# Fitting a nanobody to ribonuclease H

An arginine on a loop of *Idiomarina loihiensis* ribonuclease H offers a binder both a positive charge to pair with and a long stem to lean on. The site around it is mostly loops, mixing nonpolar and charged residues.

Target sequence: MSNSKTVHLYTDGSCLGNPGPGGYGAVLEYGKHHKELSQGYRLTTNNRMEMLATIAGLRELKRSCHVILTTDSQYVKQGVEQWMHRWKQNGWRTSARKAVKNKDLWQQLDEEVNRHKVEWKWIKGHSGHKQNERCDELARDAATREPMLEDEGFGGE

Starting nanobody: QVQLVESGGGSVQAGGSLRLSCAASGRTDSIDWMAWFRQAPGKERENVAVIEWGRDRTYYAESVKGRFTISRDNAKNTVYLQMNSLKPEDTAVYYCAALALERRPGGGYSGTLYWGQGTQVTVSS

Computed backbone of the complex, before any changes:
């Protein structure tokens, strides 16, 4: 019963030119169920796609879950492990008192993480992990073939 | 369907200035944004500056903020990169890029990224 409530979420982002056209991919596995998510964006960055992959994956879950979230994103890792604690306490500003880069997505990620019990699993890129390789494929395809959205938060200084 | 031609590259002493131009032709009505990228020897191509067509917003790489300015002339379908206070680290081949959006038969848009041939910028100390 308890293991049937654990969701495995795999995520990756891709961006051609960075900034440039990009996309994300996510794979959700829950028991025998398998779901893939992807979305393309006309002007964005790799870091924003990596963040959006985790946000979109968590947002797909309509009830609070135990989520094992696997990603190779060093940017997401640093934010989750180090930066967000300080930013939440200081109003989302850098030590130079400027707005945190990608604040819009960090706030969305924080909201989604608080809806679930998230266990982060950081892996090396190109490590042969099948589900993350599938996410990379989804992200690259979304960056070139899928309908493109606007990344509304891109371009802020 | 979109052709990009760069010009304005050359050699300059550190602290000097250069202005690059990129003329777009073909289906220019489909352009969503234009950008400058650069590639130094042995390094990956990196974005330098972007200008969005619909919003007239700009983006700059941190290494060039305050020194480089991207601008456009809509009548000529031309984008410029004004490069001031040049450093030896700015030495690279500079490429113009454009994202064009094409309407899909089912609705929505897909994008194609076009590149120019590049223009050399060399900054000597």
């Amino acid at each position: 019963m308890s293991n049937s409530k654990t969701v495995h979420l795999y995520t990756d982002g891709s961006c051609l030119g960075n900034p440039g056209p990009g996309g994300y991919g996510a794979v959700l596995e829950y028991g025998k169920h398998h779901k893939e998510l992807s979305q393309g964006y006309r002007l964005t960055t790799n870091n924003r796609m990596e963040m959006l992959a985790t946000i979109a994956g968590l947002r797909e879950l309509k009830r609070s879950c135990h989520v094992i979230l696997t990603t190779d994103s060093q940017y997401v890792k640093q934010g989750v492990e180090q930066w967000m604690h300080r930013w939440k306490q200081n109003g989302w500003r850098t030590s130079a008192r400027k707005a945190v880069k990608n604040k819009d997505l960090w706030q969305q990620l924080d909201e989604e993480v608080n809806r679930h019990k998230v266990e982060w699993k950081w892996i090396k890129g190109h490590s042969g992990h099948k589900q993350n390789e599938r996410c990379d494929e989804l992200a690259r395809d979304a960056a070139t073939r899928e309908p493109m959205l606007e990344d509304e938060g891109f371009g802020g200084e | 369907q979109v052709q990009l031609v760069e010009s304005g590259g050359g050699s300059v002493q550190a602290g000097g200035s250069l202005r690059l131009s990129c003329a777009a032709s073909g289906r220019t009505d489909s352009i969503d944004w234009m950008a400058w990228f650069r590639q130094a020897p042995g390094k990956e191509r990196e974005n330098v500056a972007v200008i969005e067509w619909g919003r007239d917003r700009t983006y700059y790489a941190e290494s060039v903020k305050g020194r480089f300015t991207i601008s456009r002339d809509n009548a000529k379908n031309t984008v410029y990169l004004q490069m001031n206070s040049l450093k030896p680290e700015d030495t690279a081949v500079y490429y113009c890029a454009a994202l064009a959006l094409e309407r899909r038969p089912g609705g929505g848009y897909s994008g194609t990224l076009y590149w120019g041939q590049g223009t050399q910028v060399t900054v000597s100390s």

Numbering runs sequentially along each chain, with no antibody scheme. That arginine is target Arg42, which starts out paired with the nanobody's Asp32. All structures and binding outcomes here come from a model, and none is measured.

1. What happens with asparagine in place of Leu99 and isoleucine in place of Leu101? Both leucines sit in the binding loop CDR3 and touch target Arg42, Leu101 only lightly. Predicted affinity falls, and no reliable pose emerges. Polar asparagine may be a poor partner for the arginine's stem.

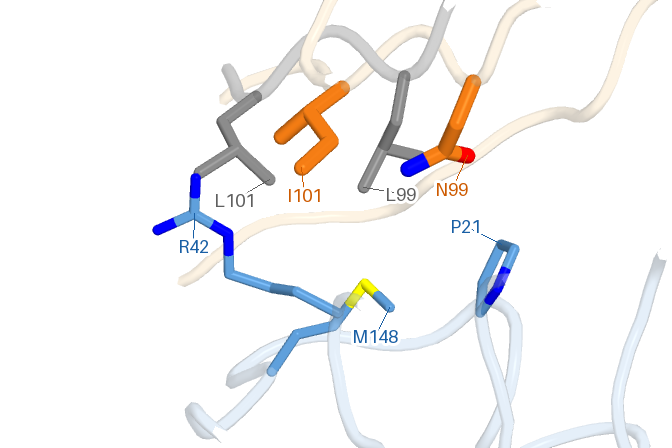
Asparagine in place of Leu99 and isoleucine in place of Leu101 (old side chains gray, new orange), with target Pro21, Arg42 and Met148 in blue. In every panel, a dashed line is a polar contact in that particular model; only those that persist from model to model count as bonds in the text.

2. How about proline in place of Tyr109 and threonine in place of Ser110? In CDR3, Tyr109 shares a backbone hydrogen bond with target Met148, while Ser110 has no regular partner. Predicted affinity rises, making this mutant the current lead. Proline keeps the bond and threonine grazes target Arg145, Glu146 and Pro147, though neither can be credited alone.

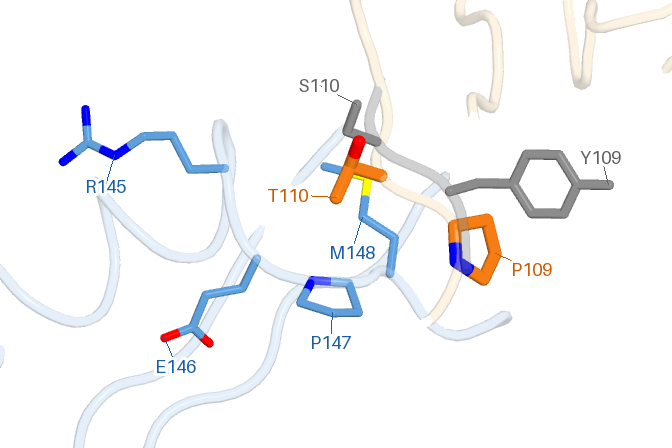
Proline in place of Tyr109 and threonine in place of Ser110, with target Arg145 through Met148.

3. What follows from glutamate in place of Asp32, threonine in place of Tyr59 and tyrosine in place of Leu113? The originals, in CDR1, CDR2 and CDR3, meet target Arg42, Phe154 and Pro21 respectively. Predicted affinity falls sharply, with no dependable pose. Glutamate preserves the charge, so altered size and shape are plausible causes.

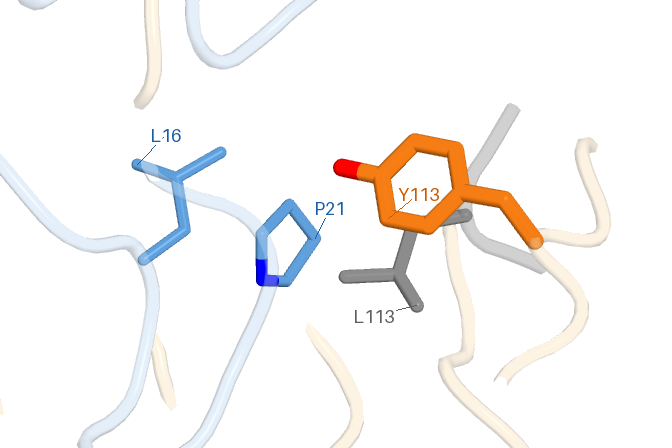
Tyrosine in place of Leu113, with target Leu16 and Pro21.

4. What about lysine in place of Asp32 and leucine in place of Pro109? Asp32 forms a salt bridge with target Arg42, and Pro109 bonds to the backbone of target Met148. The fall in predicted affinity is large and the pose uncertain. Lysine probably turns attraction to the arginine into repulsion.

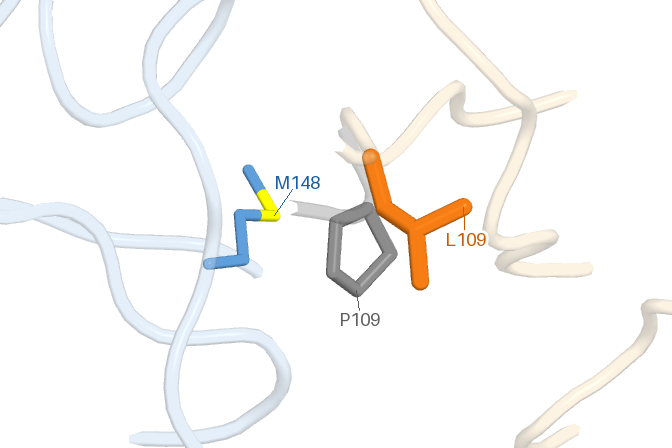
Leucine in place of Pro109, overlaid on the earlier pose, with target Met148.

5. How do glutamine in place of Tyr59 and tyrosine in place of Leu99 fare? Tyr59 rests on target Phe154, and Leu99 on target Pro21 and Arg42. Predicted affinity falls steeply. Without a trustworthy pose, lost ring packing and crowding are only guesses.

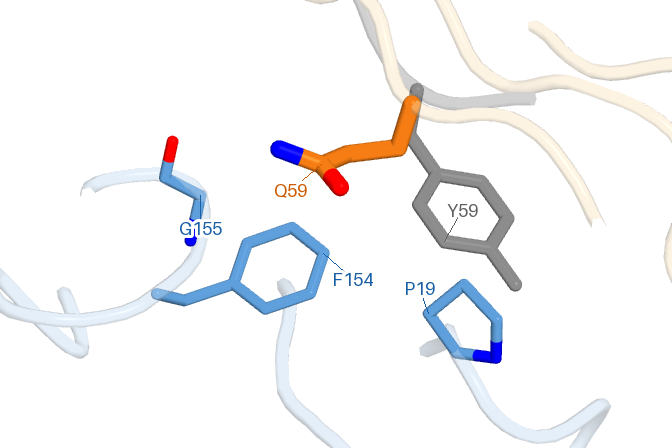
Glutamine in place of Tyr59, with target Pro19, Phe154 and Gly155.

6. What if CDR3 has tryptophan in place of Leu101 and arginine in place of Gly108? Leu101 lies against target Arg42, and Gly108 skims target Pro147. Predicted affinity falls a long way, and the model cannot place the nanobody with confidence. The loop may lack room for the added bulk.

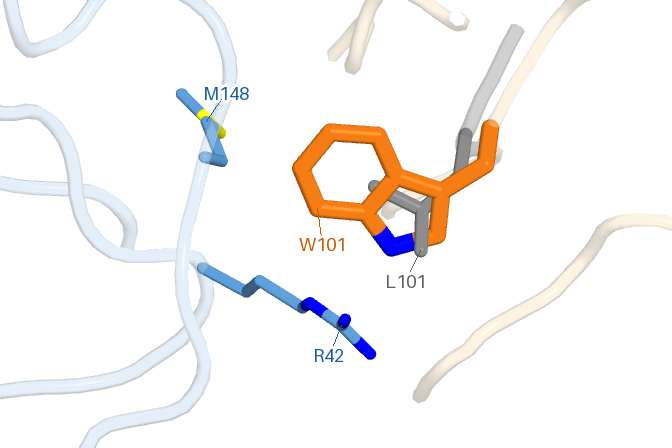
Tryptophan in place of Leu101, overlaid on the earlier pose, with target Arg42 and Met148.

7. What comes of isoleucine in place of Glu52, lysine in place of Arg55 and alanine in place of Gly111? In CDR2, Glu52 touches target Leu43 and lies near target Glu150, the salt-bridge partner of Arg55. In CDR3, Gly111 brushes target Thr144 and Met148. Predicted affinity rises greatly, and this becomes the current lead. The pose shifts: Ala111 nestles against Thr144 and Met148 and bonds to Thr144's backbone, while Lys55 and binder Arg57 pair with Glu150. Hydrogen bonds to target Pro19, Met148 and Phe154 disappear. Closer packing and relief of repulsion between the glutamates may both contribute.

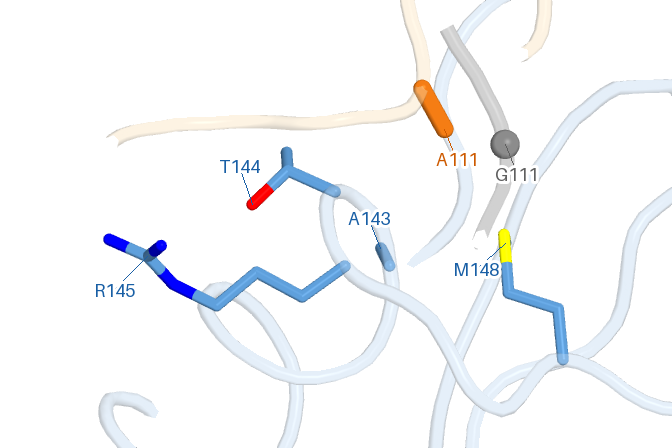
Alanine in place of Gly111, with target Ala143, Thr144, Arg145 and Met148.

8. What is the effect of valine in place of Leu101 and tyrosine in place of Pro109? Leu101 lightly contacts target Arg42, Glu146 and Met148, and Pro109 grazes target Thr144 and Arg145. Predicted affinity falls heavily. Valine holds no lasting contact, and tyrosine only skims the surface. Valine may be too short to reach the target or support the loop.

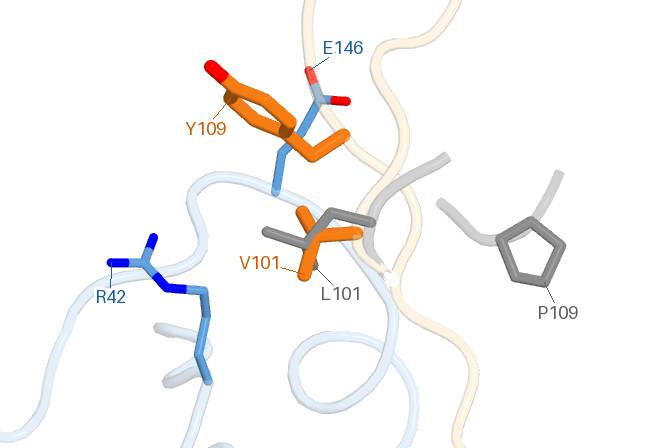
Tyrosine in place of Pro109 and valine in place of Leu101, with target Arg42 and Glu146 and the old binder overlaid on the new pose.

9. And isoleucine in place of Trp53 with tyrosine in place of Pro109? Trp53, in CDR2, has no consistent target contact, and Pro109 still grazes target Thr144 and Arg145. Predicted affinity rises, and both substitutions join the current lead. Tyr109 now lies against target Glu146 and Met148 and hydrogen-bonds to their backbones, while Ile53 has no regular partner. The contrast with mutants 2 and 8 suggests that tyrosine's value depends on the pose and accompanying residues.

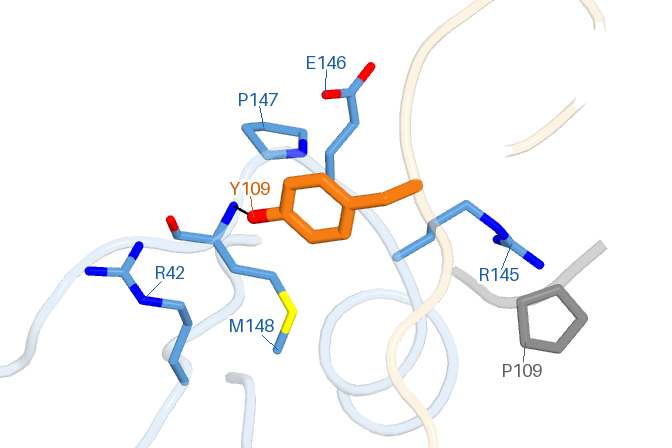
Tyrosine in place of Pro109, with target Glu146 and Met148 and the old binder overlaid on the new pose.

10. What does arginine in place of both Tyr109 and Leu113 do? The tyrosine holds target Glu146 and Met148, and the leucine covers target Leu16 and Pro21. Predicted affinity falls sharply. Arg109 gains a salt bridge to Glu146 and Arg113 bonds to Leu16's backbone, but these apparently cannot replace the lost nonpolar packing.

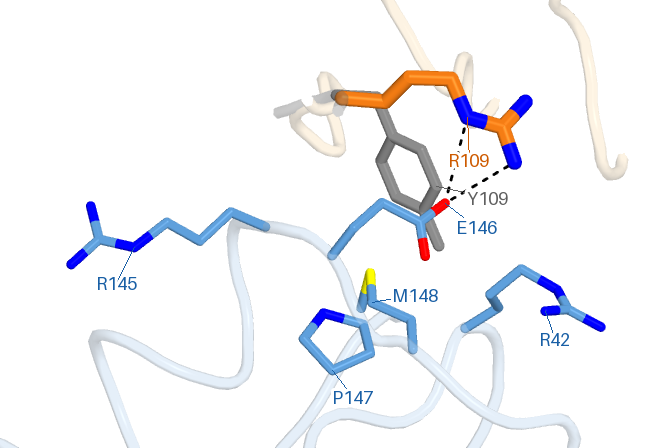
Arginine in place of Tyr109, with target Arg42 and Arg145 through Met148.

11. How about leucine in place of Asp32 and arginine in place of Lys55? The originals form salt bridges with target Arg42 and Glu150 respectively. A large fall in predicted affinity follows, without a credible pose. Arginine at 55 pairs with Glu150 in earlier designs, so losing aspartate is the likelier cause.

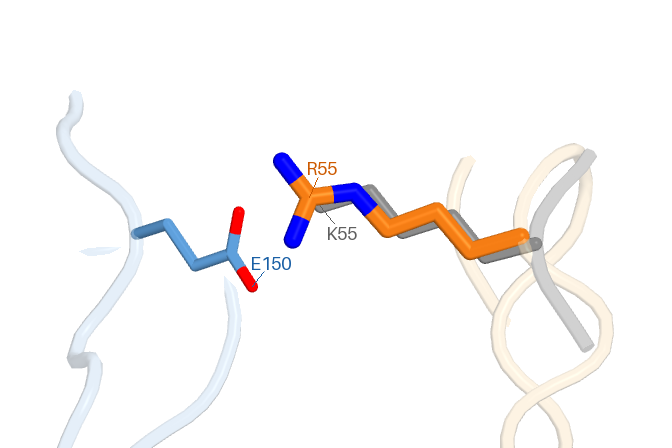
Arginine in place of Lys55, overlaid on the earlier pose, with target Glu150.

12. What happens with histidine in place of both Tyr59 and Tyr109? Tyr59 spans target Leu43, Phe154 and Gly155, while Tyr109 engages target Glu146 and Met148. Predicted affinity falls. His59 loses Leu43 and His109 loses Met148, suggesting that the smaller rings cover too little surface.

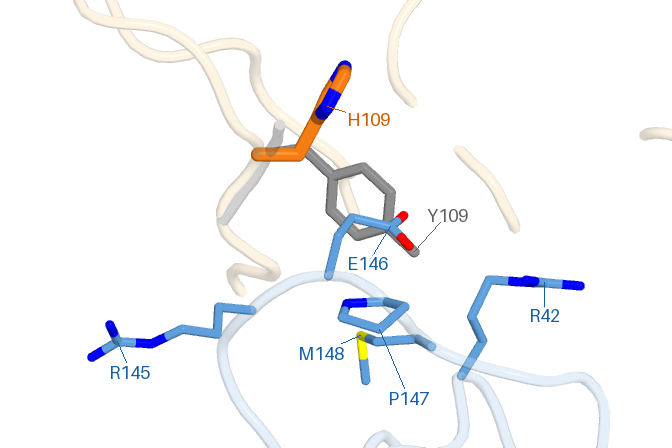
Histidine in place of Tyr109, with target Arg42 and Arg145 through Met148.

13. How do lysine in place of Arg57 and leucine in place of Thr110 fare? Arg57, in CDR2, now has no stable partner, and Thr110 brushes target Thr144 and Arg145. Predicted affinity falls steeply. The new residues make only glancing contacts, and binder Tyr109 loses its packing and its bond to target Met148. Leucine may be unsettling its neighbor.

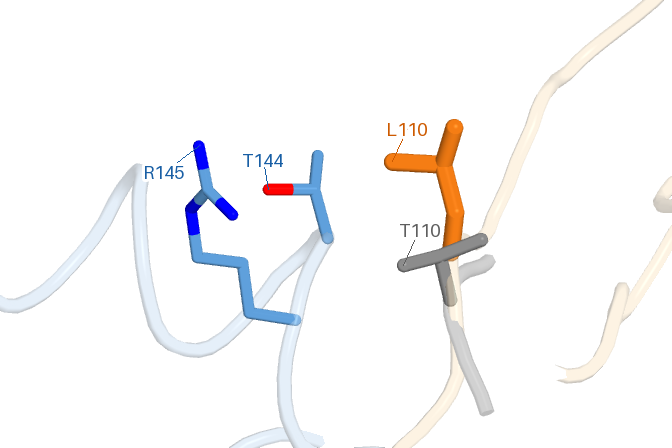
Leucine in place of Thr110, with target Thr144 and Arg145.

14. What about arginine in place of Asp32 and valine in place of Leu99? Both originals contact target Arg42, and Leu99 also meets target Pro21. The mutant's predicted affinity falls far below the current lead's. In a shifted pose, neither new residue holds Arg42, and binder Trp33 loses its bond to that residue's backbone. Charge repulsion probably plays a part.

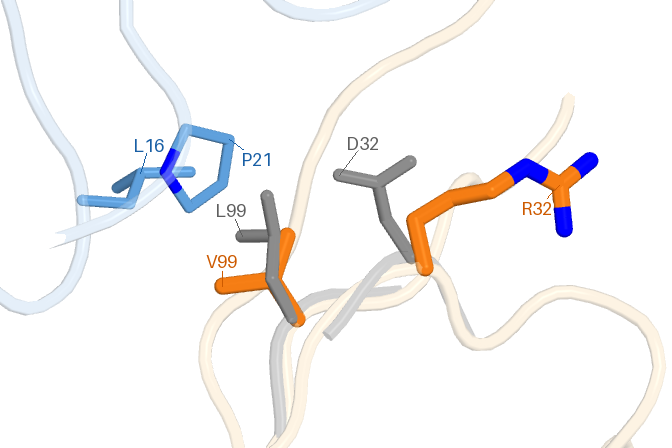
Valine in place of Leu99 and arginine in place of Asp32, with target Leu16 and Pro21 and the old binder overlaid on the new pose.

15. What follows from phenylalanine in place of Leu99 and valine in place of Tyr109? Leu99 sits against target Pro21 and Arg42, and Tyr109 against target Glu146 and Met148. There is a fall in predicted affinity. Phenylalanine keeps leucine's partners and adds Met148, but valine retains only the packing against Glu146. The lost hydrogen bonds may outweigh any gain.

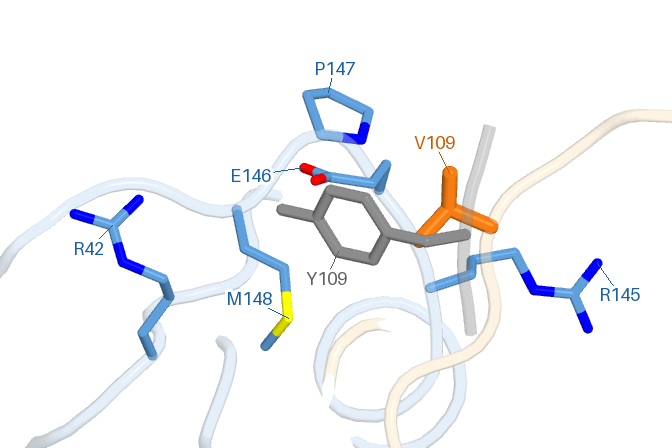
Valine in place of Tyr109, with target Arg42 and Arg145 through Met148.

16. What if the nanobody has proline in place of Asp32 and lysine in place of Val50? Asp32 pairs with target Arg42, and Val50, in CDR2, touches target Leu43. Predicted affinity falls greatly, leaving the pose unresolved. Removing a salt bridge and pushing a charge against leucine could each be costly.

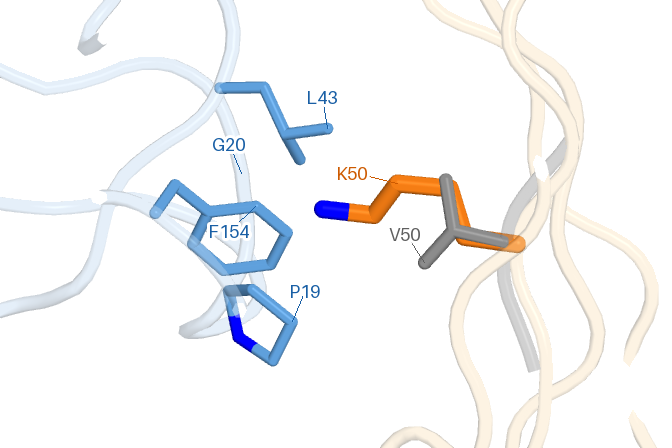
Lysine in place of Val50, overlaid on the earlier pose, with target Pro19, Gly20, Leu43 and Phe154.

17. What comes of valine in place of Tyr59, isoleucine in place of Leu99 and threonine in place of Gly107? Tyr59 covers target Leu43, Phe154 and Gly155, Leu99 meets target Pro21 and Arg42, and Gly107 in CDR3 skims target Glu146. Predicted affinity falls heavily. Val59 keeps only Phe154, Ile99 only Pro21, and binder Tyr109 loses its hydrogen bonds to the target. These side chains all branch near the backbone, which may limit reach or reshape the loops.

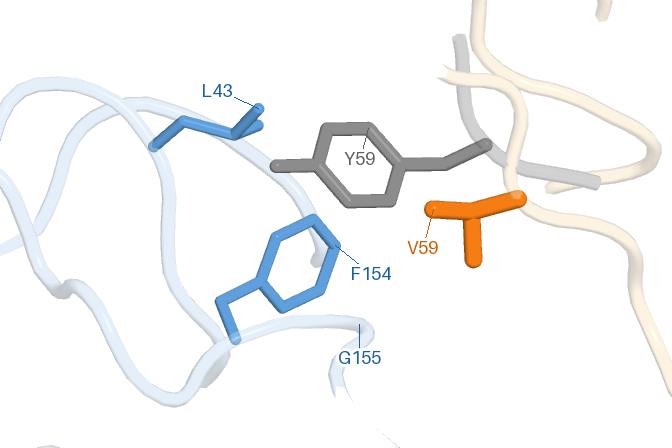
Valine in place of Tyr59, with target Leu43, Phe154 and Gly155.

The best design is mutant 9, with a confidently modelled interface and predicted affinity far above the start. It carries Ile52, Ile53, Lys55, Thr110 and Ala111, with the original Tyr109 restored.

Final nanobody: QVQLVESGGGSVQAGGSLRLSCAASGRTDSIDWMAWFRQAPGKERENVAVIIIGKDRTYYAESVKGRFTISRDNAKNTVYLQMNSLKPEDTAVYYCAALALERRPGGGYTATLYWGQGTQVTVSS

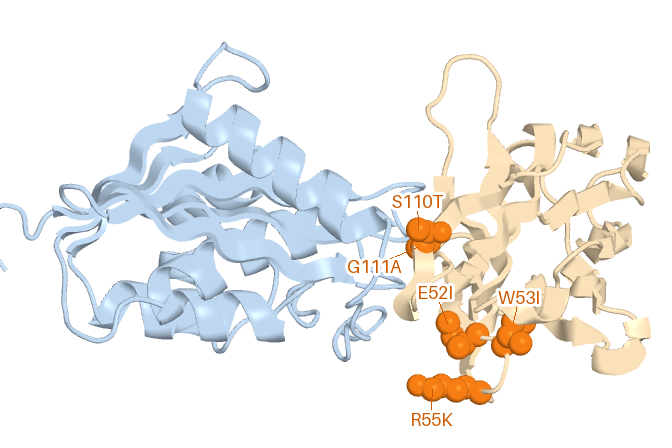
The whole final complex, with the target pale blue, the binder pale orange and side chains that differ from the start as orange spheres.

What does this target want? Since every mutant combines substitutions, preferences at single positions are inferences. Around target Arg42, the predictions favor a binder with Asp32 for the salt bridge, Trp33 for a hydrogen bond to the backbone, and leucines at 99 and 101 for packing. Near target Glu150, they favor a positive residue at binder position 55 and an uncharged one at 52.

Elsewhere they favor close nonpolar fit: Val50 and Tyr59 over the target's Leu43 and Phe154 patch, Leu113 and framework Phe37 along its Leu16 to Pro21 loop, and Tyr109 and small Ala111 along its Thr144 to Met148 stretch. They disfavor replacing Asp32, putting charges at binder positions 50 or 113, adding bulk beyond threonine at 110 and, in the final pose, shrinking Tyr59 or Tyr109.